Biochemist: One glutamate stands out on the helical face of this Ralstonia prophage protein, with an antibody loop gathered around it. The binder is an Fv with a heavy chain (HC) and a light chain (LC), and numbering runs sequentially along each chain.

The target: MRLVTMEQWDAFSALMEEIHEAMGKMIPIVQGLAVLAANVDPMDPAQESIPINALRAGAEVKKQAEELMERFEVMARICTGEKRKPGESLMEFIERFGAMDEGEIHGAMARNGVRLVGRRK

The starting design: VH: EVQLLESGGGLVQPGGSLRLSCAASGFTFDDYHMSWVRQAPGKGLEWVSAITPRTGITYYADSVKGRFTISRDNSKNTLYLQMNSLRAEDTAVYYCVKAQQIFPIFSASAFDSWGRGTTVTVSS VL: QSVLTQPPSVSEAPGQRVTIACSGSSSNIGLSAVSWYQQLPGKAPTLLIYYNDKRPSGVSDRFSGSKSGTSASLAISGLQSEDEADYYCAAWDFSSSVSVFGGGTKVTVL

Structural biologist: That glutamate is the target's E17, held by HC T52, P53, R54 and T55. Every structure and binding outcome we discuss comes from a prediction, not a measurement.

Biochemist: The first design combines LC L31P and F94L. L31 rests on the target's I27, and F94 on M23 and I27. Is that affinity-enhancing, affinity-reducing or neutral?

Structural biologist: Neutral, as predicted, so the start remains the working design. P31 has no lasting contact and L94 only grazes I27. The contacts don't explain why that loss costs so little.

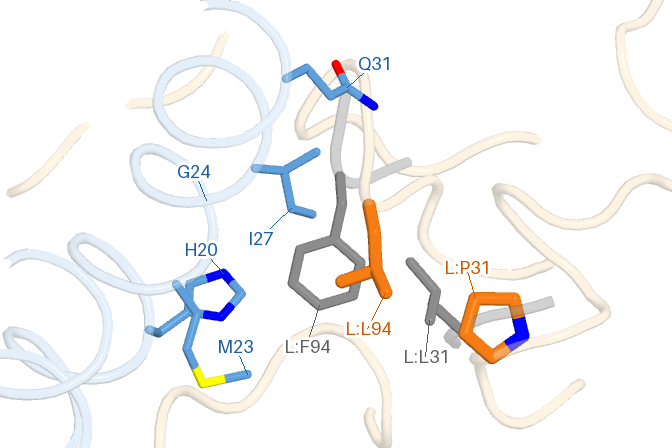
LC L31P and F94L near the target's M23 and I27, with old side chains gray, new ones orange and target residues blue. Only one of the repeated predictions is pictured each time, with dashes for its possible hydrogen bonds; the text follows the consensus of the predictions, so the two can differ.

Biochemist: HC R54 forms a salt bridge with the target's D10, lies along S13, A14 and E17, and sits near the like-charged R119. Does R54K help or hurt?

Structural biologist: It helps in the prediction and enters the working design. Lysine keeps the salt bridge, the packing and a backbone hydrogen bond to E17, without the close approach to R119. The slimmer positive side chain may fit this spot better.

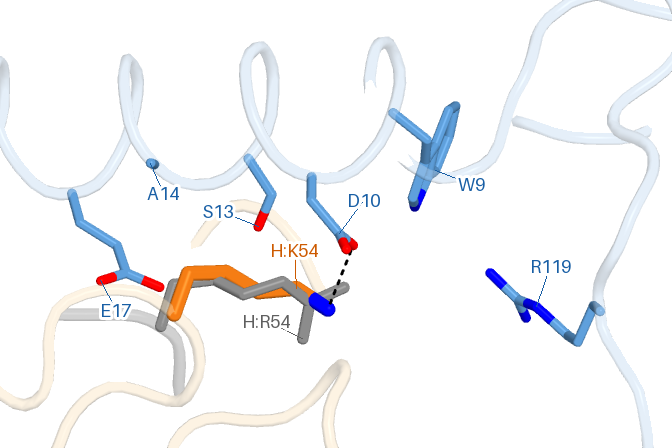
HC R54K beside the target's D10, S13, A14, E17 and R119.

Biochemist: Take HC F103V with LC F94P. F103 nestles among the target's W9, F12, S13, M16, F97 and I105, while F94 now touches H20 and I27. Harmful or helpful?

Structural biologist: Predicted to be harmful, so both are dropped. V103 reaches only M16 and F97, and P94 only I27. Valine probably underfills a hydrophobic pocket suited to a ring, though the proline may share the blame.

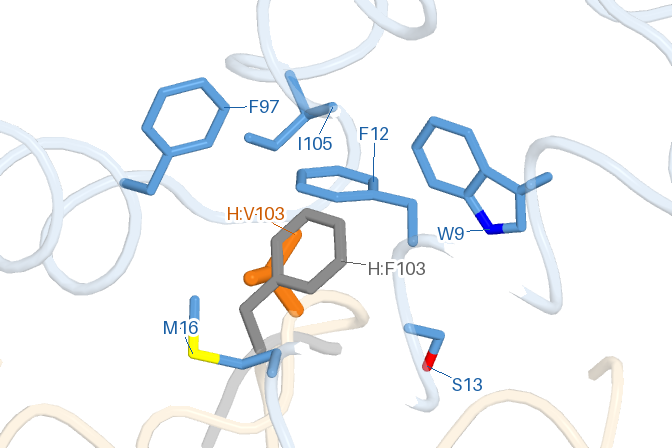
HC F103V among the target's W9, F12, S13, M16, F97 and I105.

Biochemist: How would you classify HC T55K with LC Y51N? T55 touches the target's A14 and hydrogen-bonds to E17, and Y51 leans on A99.

Structural biologist: As neutral for predicted affinity, and neither is kept. K55 gains a salt bridge with the target's E18 but gives up the side-chain hydrogen bond to E17, while N51 hardly reaches A99. Gains and losses may cancel.

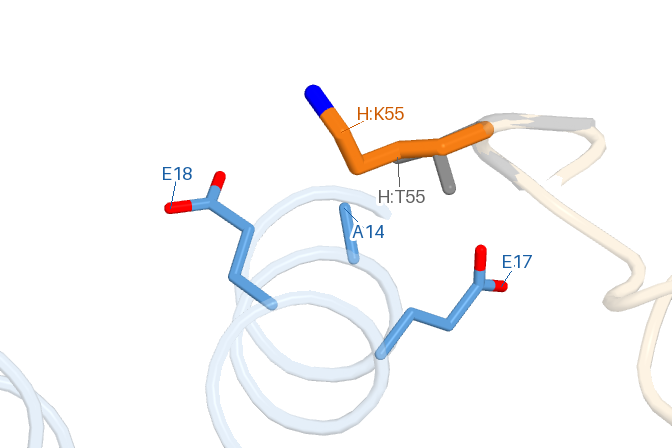
HC T55K beside the target's A14, E17 and E18.

Biochemist: Rate LC F94W with V98A. F94 lies against the target's H20 and I27, and V98 has no stable contact.

Structural biologist: The pair is predicted to help, and both carry forward. W94 spreads over H20, M23, G24 and I27, while A98 stays off the target. Glycine leaves room on a helix for a broad ring, so tryptophan is the likelier cause, though it is not tested alone.

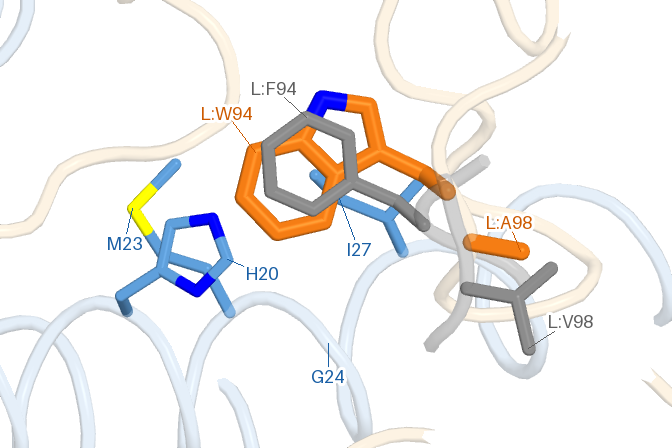
LC F94W and V98A, with the target's H20, M23, G24 and I27.

Biochemist: Are HC Y59S, HC Q101I and LC W92N together harmful or helpful? Y59 hydrogen-bonds to the target's H20 and E21, Q101 skims G98, A99 and M100, and W92 presses on H20.

Structural biologist: Very harmful by prediction, and all are discarded. S59 loses its hold, N92 scarcely meets H20, and I101 remains marginal. Stripping both aromatics from around H20 probably does the damage, which new LC hydrogen bonds to the target's D101 and A99 do not offset.

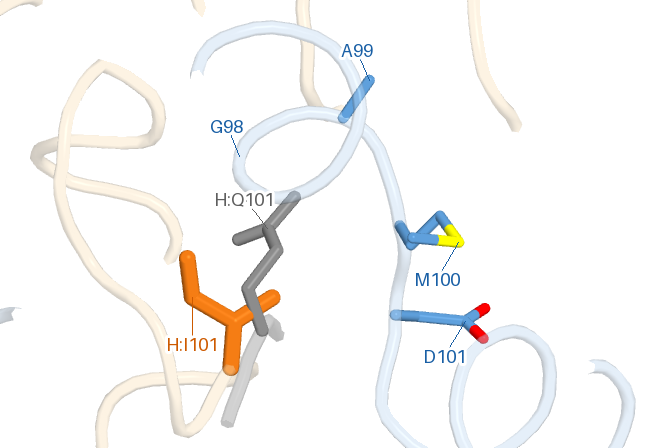
HC Q101I near the target's G98, A99, M100 and D101.

Biochemist: HC F111 makes no lasting contact with the target. Which class does F111Y fall into?

Structural biologist: Computed as neutral, so it is set aside. Tyrosine makes none either, and its hydroxyl presumably finds no partner on the target.

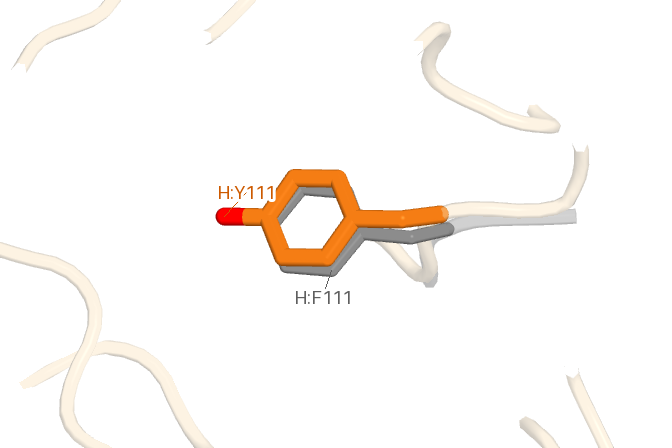
HC F111Y, with no target residue close enough to draw.

Biochemist: LC S99 also stays clear of the target. Does S99A help or hurt?

Structural biologist: Neither in the prediction, and the working design stands. Alanine stays clear too. HC Y59 loses its hydrogen bond to the target's E21, apparently at little cost.

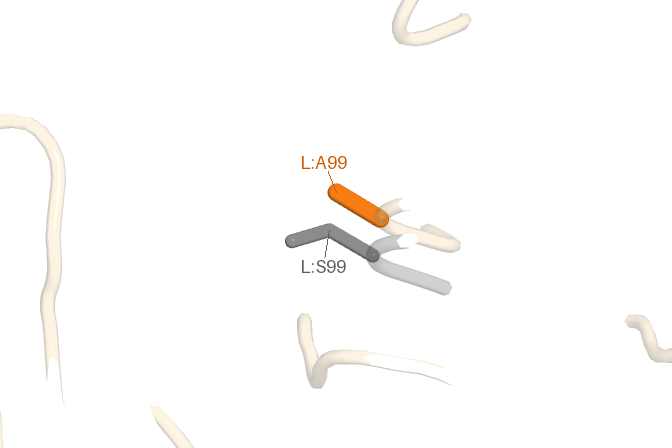
LC S99A, with no target residue within drawing range.

Biochemist: Consider HC Q100R, A110S and F111Y. Q100 just brushes the target's D101, and the others have no steady contact. Harmful or helpful?

Structural biologist: Helpful, the model predicts, and all join the working design. R100 forms a salt bridge with D101, while S110 and Y111 stay off the target. HC S107 also gains a hydrogen bond to the backbone of the target's G98, and LC S26 one to Q31. The charge pairing is the likeliest reason, since F111Y alone is neutral, but A110S may contribute.

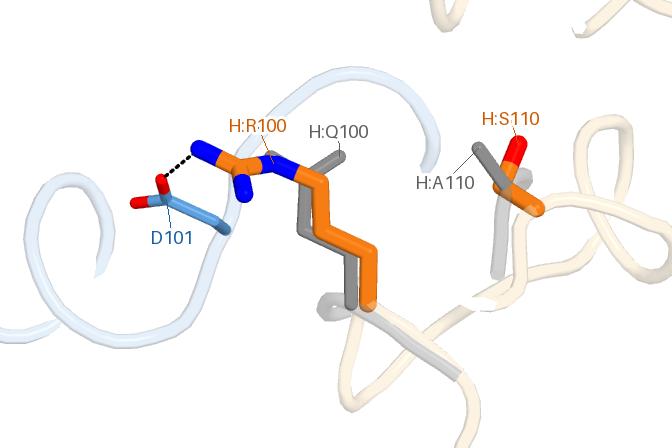
HC Q100R and A110S, with the target's D101.

Biochemist: Classify HC P53Y, R100N and F106Y. P53 rests on the target's E17, R100 pairs with D101, and F106 contacts M23, M91 and E95.

Structural biologist: Strongly affinity-reducing in the prediction, so none is kept. Y53 hydrogen-bonds to the target's S13 and E17, but N100 loses the salt bridge and Y106 retains only E95. A hydroxyl may suit the greasy methionines poorly, though the changes can't be separated.

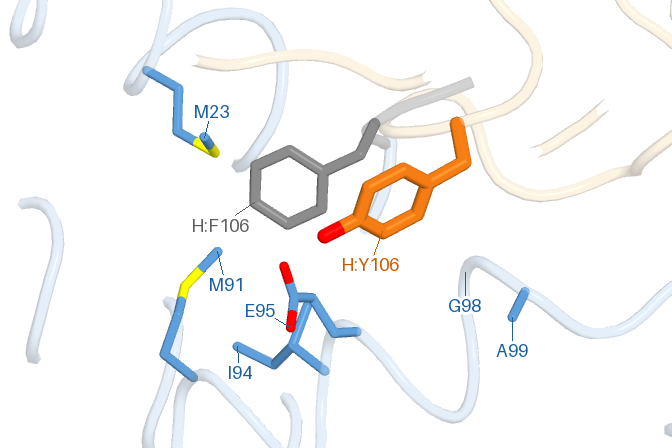
HC F106Y near the target's M23, M91, I94 and E95.

Biochemist: What about HC K54R, HC R100M and LC W94F? K54 pairs with the target's D10, R100 with D101, and W94 covers H20, M23, G24 and I27.

Structural biologist: That is predicted to hurt, and the working design stays. R54 keeps its salt bridge, but uncharged M100 barely reaches D101, and F94 leaves G24 uncovered. The lost charge pair and smaller ring are plausible causes, and arginine at HC 54 has already fared less well than lysine.

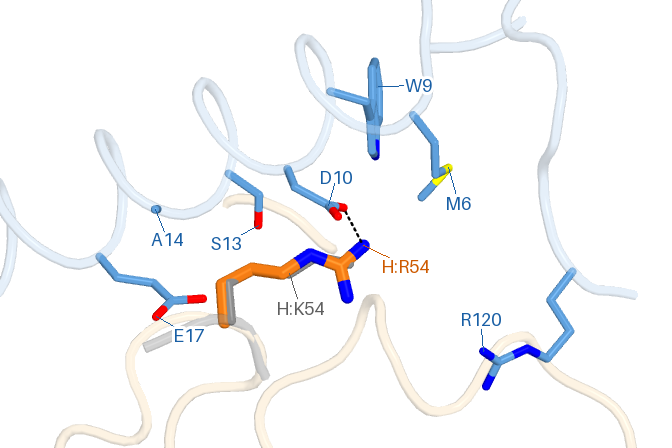
HC K54R beside the target's D10, S13, A14, E17 and R120.

Biochemist: HC S107 hydrogen-bonds to the backbone of the target's G98, and HC A108 grazes H20. Is S107D with A108L harmful or helpful?

Structural biologist: Harmful as modelled, so both are left out. L108 does settle on H20, but D107 loses the hydrogen bond, and HC I105 slips off the target's H20 and I94. Aspartate may be unwelcome on this acidic surface, or leucine may crowd the loop.

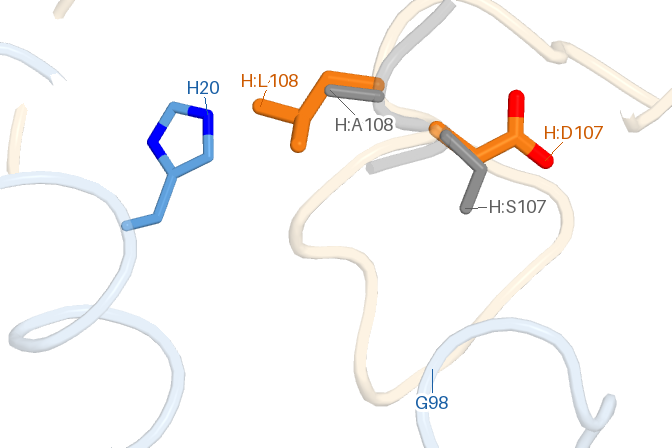
HC S107D and A108L near the target's H20 and G98.

Biochemist: Which class fits HC I102V with LC S27R? I102 sits against the target's W9 and I105, and S27 is at the fringe of Q31.

Structural biologist: Affinity-reducing, by prediction, and neither is adopted. V102 trades those hydrophobic partners for the target's E102, while R27 still only brushes Q31. HC I105 and F106 also lose the target's M23, so the shorter side chain may unsettle the whole loop, though R27 can't be excluded.

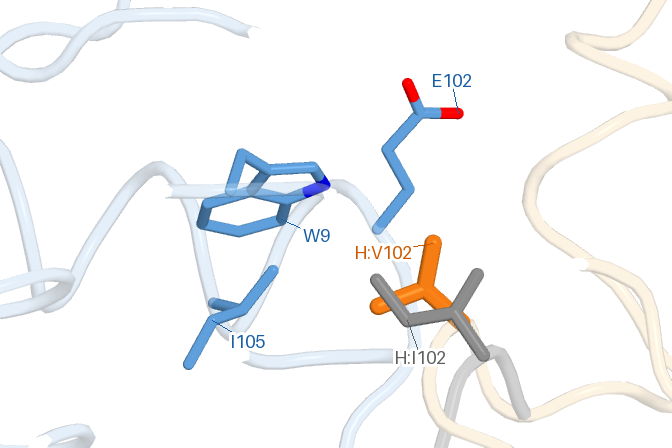
HC I102V near the target's W9, E102 and I105.

Biochemist: HC G56 only just meets the target's E17. How does G56A rate?

Structural biologist: Neutral in the prediction, so glycine stays. Alanine is equally peripheral, and its methyl group seems to add nothing.

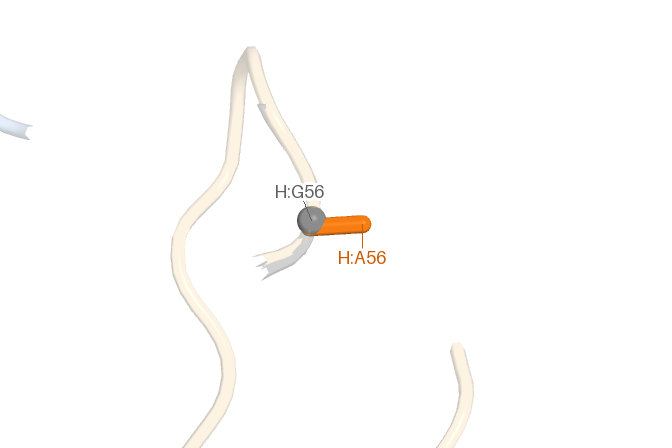
HC G56A, with no target residue near enough to show.

Biochemist: Which design comes out best overall?

Structural biologist: The one carrying HC R54K, Q100R, A110S and F111Y with LC F94W and V98A. It is predicted to bind far better than the start, and its interface is modelled with confidence.

Its sequence: VH: EVQLLESGGGLVQPGGSLRLSCAASGFTFDDYHMSWVRQAPGKGLEWVSAITPKTGITYYADSVKGRFTISRDNSKNTLYLQMNSLRAEDTAVYYCVKARQIFPIFSASSYDSWGRGTTVTVSS VL: QSVLTQPPSVSEAPGQRVTIACSGSSSNIGLSAVSWYQQLPGKAPTLLIYYNDKRPSGVSDRFSGSKSGTSASLAISGLQSEDEADYYCAAWDWSSSASVFGGGTKVTVL

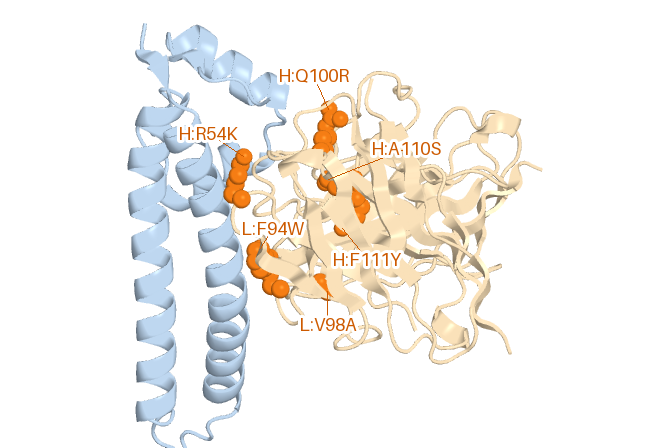
The final complex, with the target pale blue, the binder pale orange and side chains that differ from the start as orange spheres.

Biochemist: So what does this target want from a binder?

Structural biologist: The predictions favor a hydrophobic core with charge pairs around it. HC F103 and I102 supply bulk around the target's W9 and I105, while HC I105 and F106 cover the patch formed by M16, M23, M91 and I94. A broad ring, LC W94, suits the stretch from H20 to I27, with LC W92 and HC Y59 also flanking H20.

The target's acidic residues favor lysine at HC 54 for D10, arginine at HC 100 for D101, and threonines at HC 52 and 55 to hydrogen-bond with E17. Serine at HC 107 suits the backbone of G98.

The predictions argue against shrinking the core side chains, stripping the aromatics around H20, removing the charge at HC 100, or adding a hydroxyl at HC 106 or an acid at HC 107, although each of those warnings comes from combined changes. Conservative changes made alone away from the contact surface offer no predicted gain.